The target is a predicted acetyltransferase from Pseudobutyrivibrio.

Target sequence: MIYLKEANIEDAKAEYEMFAQMPEDENGFTNPEFGASFDEYVNTILPKKINNSKGLDLPDGFVPQTDFFLWDDDKVVGLFRLRHYLNDFLRENAGHIGYGIRKDSRGNGYATKGLELLLAVGKDIIEEDEFYLSVHKDNKASIKVQMSNGAKIVREDEINYYTRIAKN

Starting minibinder sequence: MKKRKVTLEEMLEVAKELFKKHGLDEYFSDFERAIRRKHEARKKKNGDDDDEEDAKMVAKLLKKVSPKIYDEFKEYLKQKFNAE

A model of the two together, with the target as the first chain:
């Protein structure tokens, strides 16, 4: 059974195991947890994620954000970050959504299903009238993930497509 | 006043440290990509690197991310390299 679950203390071990397989940066997905110990995750990183989802203890420039883990039964297979609204930087660049799929779980349709689930819950969270996304033009898999979920290209530069998905 | 060149790579390394210091490291990859794209586009059009224009470009985008990071970046430039 594939489902999204917010970052939480009870699942810290399974959440941490996903980050242990992720590089520091991959295709625009930044892994700030890279190199962290489990104790650092449980005592510092995870409480911050939970507080940030409530709009608490936000660093200057950081918008409220909910980190959703994608589960297949008992295994965390990915992470979907949802920003609750956009500042000027996010509006022009990353948008609402960043995600990464655990390396050993790729090629199984998880990214497409995960984005579908995120859009369903996110329509009640985001302040904007539609979801803002971006994707590197040479990242064919991620382009397909967005297009399969109804994305429309509204802008491009030499490197990225910038897309919108209807909130509806 | 005589200024010392600061390379794009040095500026990006400082920016990365500042993003991390201020808890914004999740935003750095998109920031770096945007900067490198603009740098390569200007270099392709003009044929040259221009450290002063790179510094202006980096500072402009930093201001959109965080006024605090922007201010610290400008102070770094003044202290390290006698830059404006």

All structures and binding effects described here are computed predictions, not laboratory measurements.

In step 1, the binder mutation R37→S is evaluated for its effect on binding, and the prediction is favorable. R37, on helix 2, forms a salt bridge with the target's D157 and rests against its I159. Serine keeps both neighbors, hydrogen bonding to D157 and to the target backbone at E158 and I159. A short polar side chain appears to fit this loop better than a long charged one. The variant becomes the reference, the design on which further mutations are made and judged.

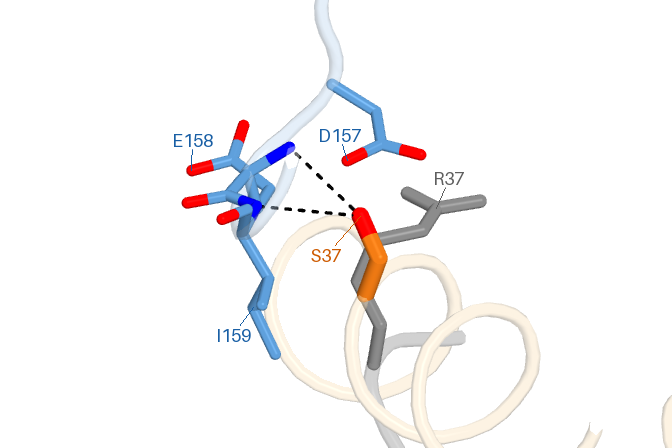
R37→S beside target D157, E158 and I159, with the old side chain gray, the new one orange and target residues blue. Only one of the repeated predictions is pictured each time, with dashes for its possible hydrogen bonds; the text goes by what most predictions agree on, which may be fewer bonds.

Step 2 tries K16→T on helix 1, and predicted affinity seems about the same as that of the reference. The lysine only grazes the target's E24, so little is presumably lost when threonine finds no lasting partner. The mutation is not kept.

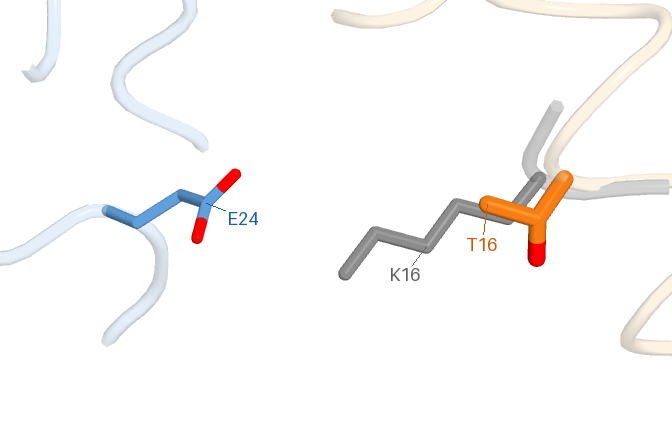
K16→T near target E24.

In step 3, K16→R/R42→Y is predicted to favor complex formation. Where lysine brushed the target's E24, arginine forms a salt bridge with the target's D25. Position 42, on helix 2, has no stable target contact before or after. The new charge pair is the more plausible explanation, though neither mutation is tested alone. Both join S37 in the new reference.

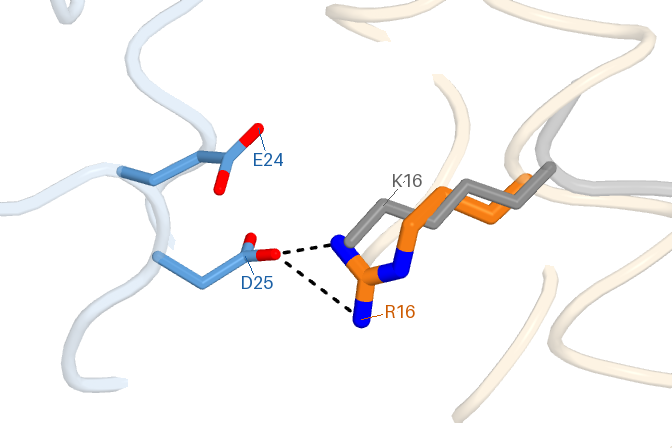
K16→R with target E24 and D25.

Step 4, D25→E: predicted binding holds roughly steady versus the reference. The binder's D25, on helix 2, lies against the target's P32. Glutamate keeps that contact and reaches the target's T30, but also approaches its negatively charged E24. Extra packing and repulsion may cancel, and the reference stands.

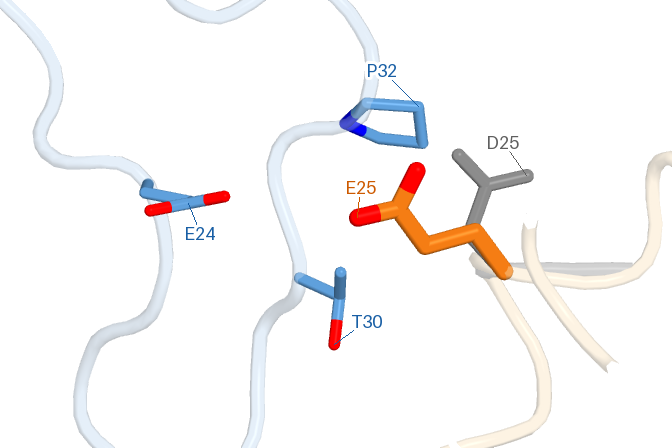
Binder D25→E among target E24, T30 and P32.

The L24→A/R33→L variant of step 5 shows far poorer predicted binding. Both positions are on helix 2. L24 covers the target's G61 and F62, whereas alanine meets its P59 and F62. R33 hydrogen bonds to the target's S134 and N160 and lies along its V135 and H136, all of which leucine gives up for the target's G28. The binder shifts, and its R16 salt bridge disappears. Either mutation could be responsible, and both are discarded.

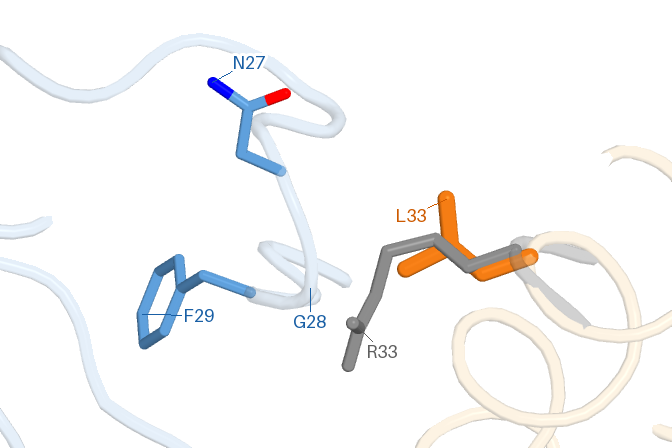
R33→L near target N27, G28 and F29, with the old binder superimposed on the new pose.

Here is what K64→P/S66→R does in step 6: it sharply lowers predicted affinity. In the reference, K64 on helix 3 forms a salt bridge with the target's E92, and S66 in the following loop hydrogen bonds to the target's D60. The variant cannot be placed reliably on the target, so its contacts are unknown. Proline may disrupt the helix, or arginine may crowd the loop. Neither is kept.

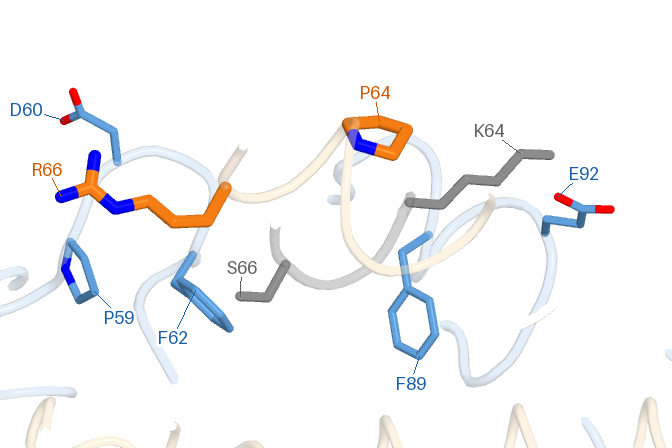
K64→P and S66→R with target P59, D60, F62, F89 and E92.

Step 7 evaluates F31→L on helix 2, and the computed verdict is strongly unfavorable. Both side chains touch the target's F89, but leucine cannot offer ring-to-ring packing. Elsewhere, the binder loses the R16 salt bridge and the hydrogen bond from S29 to the target's G28 backbone. The phenylalanine may therefore help seat the whole helix, and it stays.

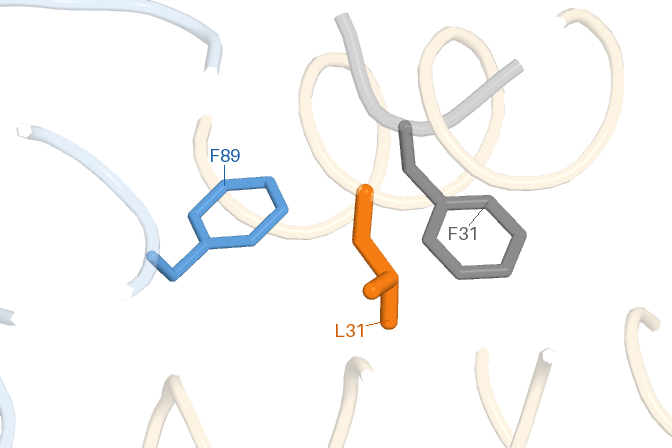
F31→L next to target F89.

With R36→Q/A41→H in step 8, modelled affinity appears to match that of the reference. Position 36 on helix 2 only skims the target's I159 with either residue. Further along, histidine keeps alanine's contact with the target's E158 and adds a hydrogen bond to it. That bond may merely replace one to water, and the pair is not adopted.

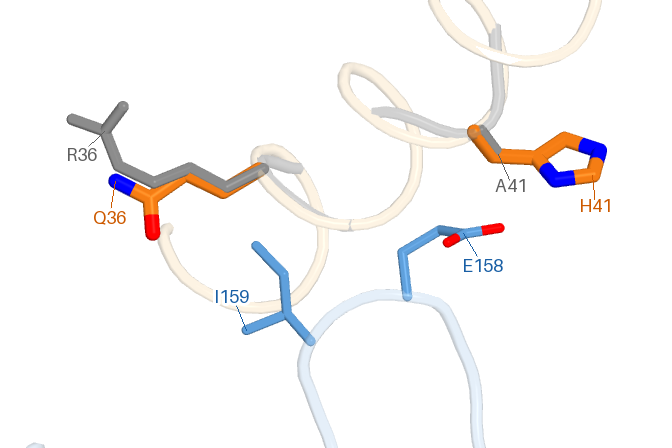
R36→Q and A41→H beside target E158 and I159.

In step 9, R33→S is expected to leave complex formation essentially unaffected. Serine retains a hydrogen bond to the target's N160 while giving up arginine's contacts with its S134, V135 and H136. Those contacts seem to contribute less than their extent suggests. The reference keeps R33.

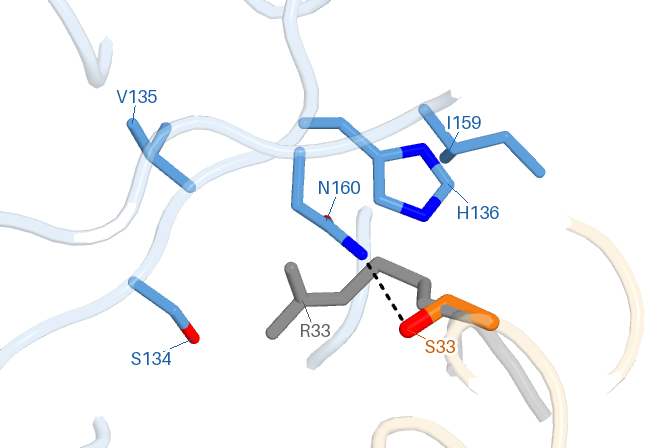
R33→S with target S134, V135, H136, I159 and N160.

Step 10, A34→L: predicted binding deteriorates versus the reference. This helix 2 alanine sits just within reach of the target's N93 and N160. Leucine presses against the target's E92 and N93, and the binder's K38 gains a salt bridge to E92. However, the binder's S29 and S37 lose hydrogen bonds to the target backbone at G28 and I159, respectively. The added bulk probably nudges the helix out of place, so alanine stays.

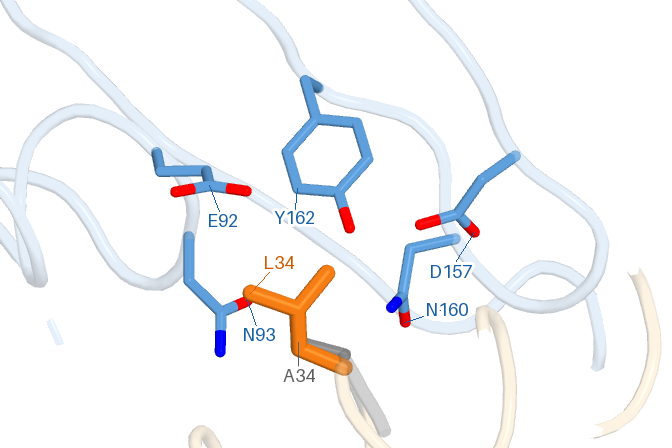
A34→L among target E92, N93, D157, N160 and Y162.

The L24→V/R33→S variant of step 11 shows much weaker modelled binding. S33 hydrogen bonds to the target's H136 and N160. Valine, like alanine earlier, touches the target's P59 and F62 instead of G61 and F62. Nearby, the binder's E26 loses its packing against the target's R81, and Y27 loses its hydrogen bond to the target's V63 backbone. Because R33→S alone is neutral, suspicion falls on the shorter side chain at position 24. The pair is rejected.

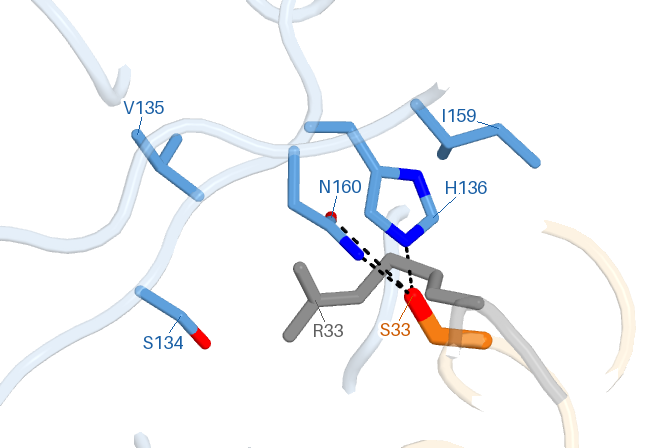
The R33→S half of the pair, with target S134, V135, H136, I159 and N160.

What does D25→A/V65→F do in step 12? It lowers predicted affinity. Alanine still meets the target's P32, and phenylalanine on helix 3 meets the target's F89 as valine did. Yet the binder's L61 loses touch with F89, and its K64 loses the salt bridge to the target's E92. The larger ring may displace its neighbors, although the two mutations are not separated. Neither carries forward.

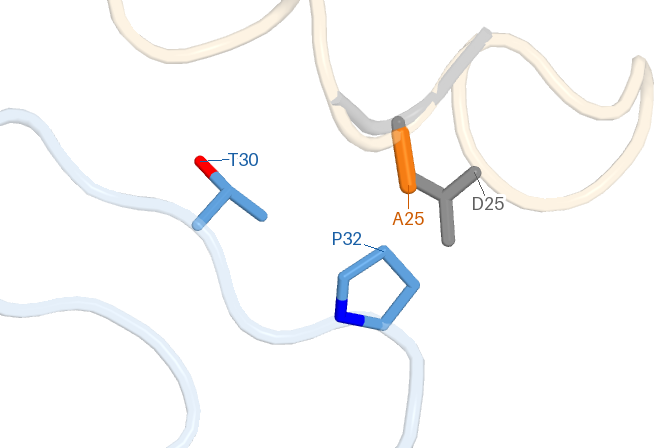
Binder D25→A beside target T30 and P32.

Step 13 assesses V65→H, and the prediction is strongly unfavorable. Valine sits against the target's F89, while histidine makes only glancing contact with that residue and the target's G61. The binder's Y27 also comes away from the target's F89 and L90. A larger, more polar side chain seems to unsettle this hydrophobic cluster, so V65 remains.

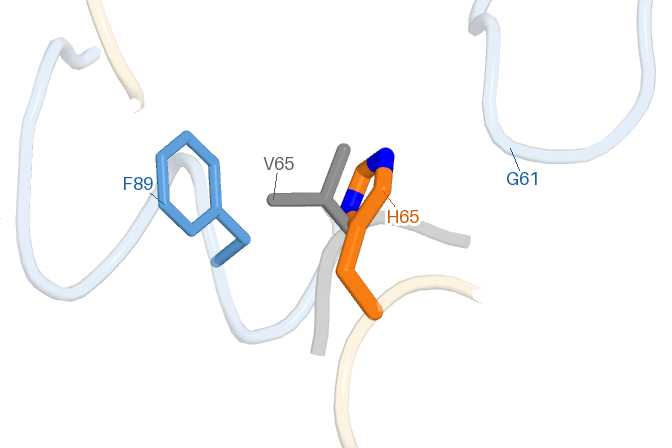
V65→H near target G61 and F89.

For D30→V/V65→Y in step 14, computed affinity appears far lower than that of the reference. On helix 2, D30 touches the target's A94, and valine extends this to its F89 and N93. Tyrosine at 65 maintains contact with F89. Meanwhile, hydrogen bonds are lost between the binder's R33 and the target's N160, and between the binder's S37 and the target's I159 backbone. The result fits a dislike of large rings at 65, but D30→V may contribute. Both are dropped.

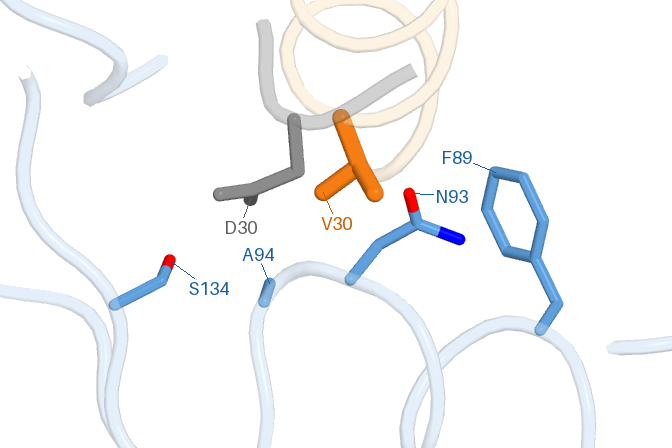
D30→V with target F89, N93, A94 and S134.

In step 15, R33→A/A41→T likely leaves modelled complex formation unaffected. Alanine reduces arginine's network to faint contacts with the target's H136, I159 and N160, and threonine touches the target's E158 more lightly than A41 did. This again suggests that the long side chain at 33 is dispensable. The reference is unchanged.

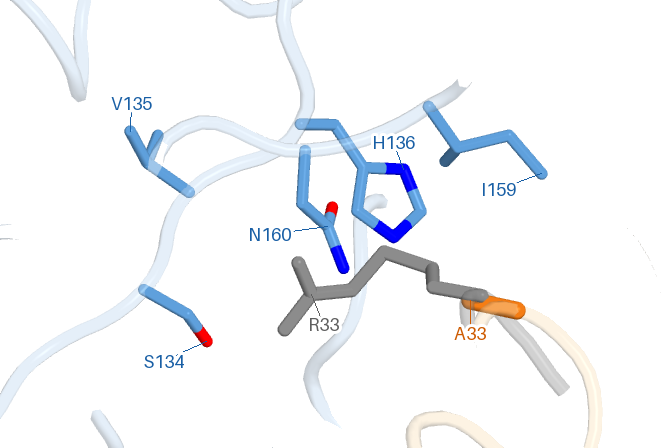
R33→A with target S134, V135, H136, I159 and N160.

Step 16, D25→P/E26→A: predicted binding deteriorates steeply versus the reference. E26 on helix 2 lies against the target's P32 and F62, hydrogen bonds to its Q65 and forms a salt bridge with its R81, despite the nearby acidic E33 and D67. Alanine retains only packing against R81. Proline still touches the target's P32, but the binder changes position. Loss of the glutamate's polar anchoring is a plausible cause, as is proline's constraint on the backbone. The pair is discarded.

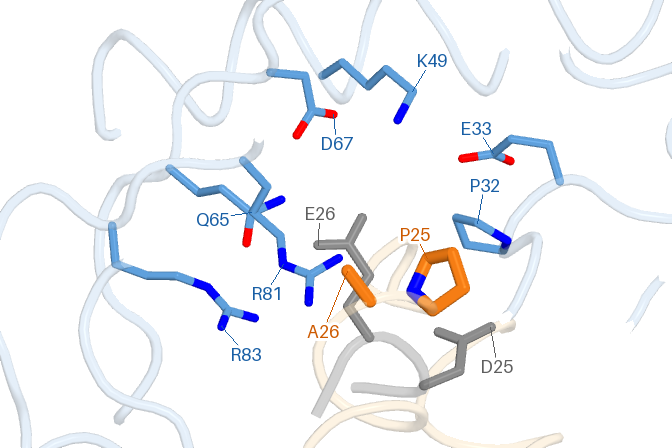
D25→P and E26→A with target residues including P32, E33, Q65, D67 and R81.

The A34→I/R36→P variant of step 17 shows far poorer computed binding. Isoleucine leans on the target's N93, which alanine only grazed, and proline loses arginine's faint contact with the target's I159. The binder's S37 no longer packs against the target's D157. Crowding at 34 would echo step 10, and a mid-helix proline could add distortion. Neither mutation is retained.

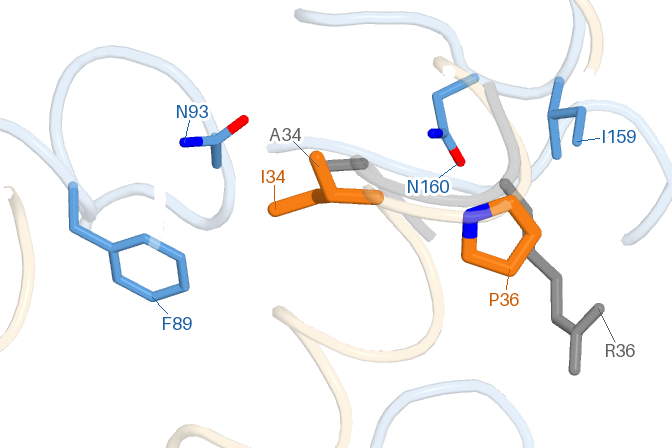
A34→I and R36→P among target F89, N93, I159 and N160.

Here is what R36→Y does in step 18: it keeps predicted affinity about the same. Tyrosine, like arginine and glutamine, scarcely reaches the target's I159, suggesting that this side chain has little role at the interface. The reference stays.

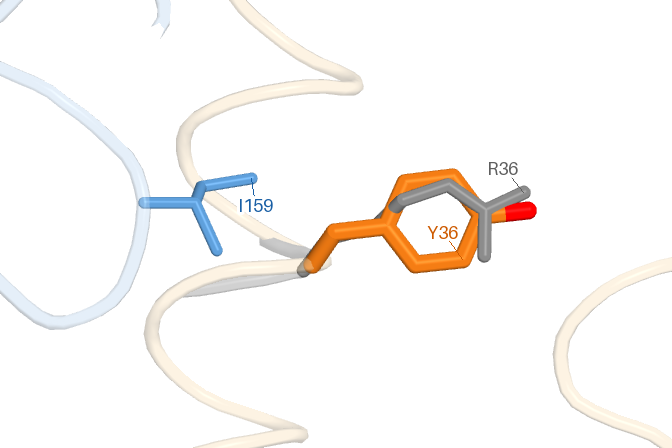
R36→Y beside target I159.

The best design overall is the one from step 3, carrying K16→R/R37→S/R42→Y. It is predicted to bind far better than the starting minibinder, with a confidently modelled interface.

Final sequence: MKKRKVTLEEMLEVARELFKKHGLDEYFSDFERAIRSKHEAYKKKNGDDDDEEDAKMVAKLLKKVSPKIYDEFKEYLKQKFNAE

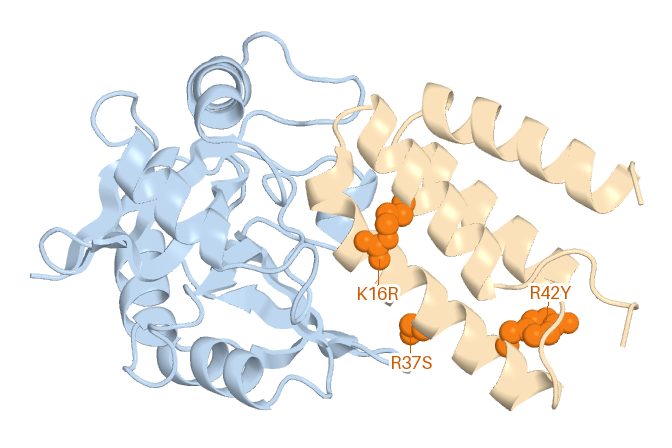
The whole final complex, with the target pale blue, the binder pale orange and side chains that differ from the start as orange spheres.

Against this target, the predictions favor a closely fitted hydrophobic patch over its F62 and F89. On the binder, that means leucine at 24, an aromatic ring at 31 and a compact valine at 65, alongside Y27 and L61, which make contact but are not varied. Around the patch, they favor a small hydrogen-bonding serine at 37 for the target's D157 to I159 loop, and probably arginine at 16 for the target's D25. The binder's E26, K64 and S66 also look worth preserving opposite the target's R81, E92 and D60, respectively, though that evidence comes from paired mutations.

Binder position 33 tolerates serine or alanine, 36 glutamine or tyrosine, 41 histidine or threonine, and 25 glutamate, all without predicted gain. The predictions argue against shortening 24, replacing the ring at 31 with leucine, enlarging the alanine at 34 or putting a bulky ring at 65. Every variant with a new proline in a helix also fares much worse, although each carries a second mutation.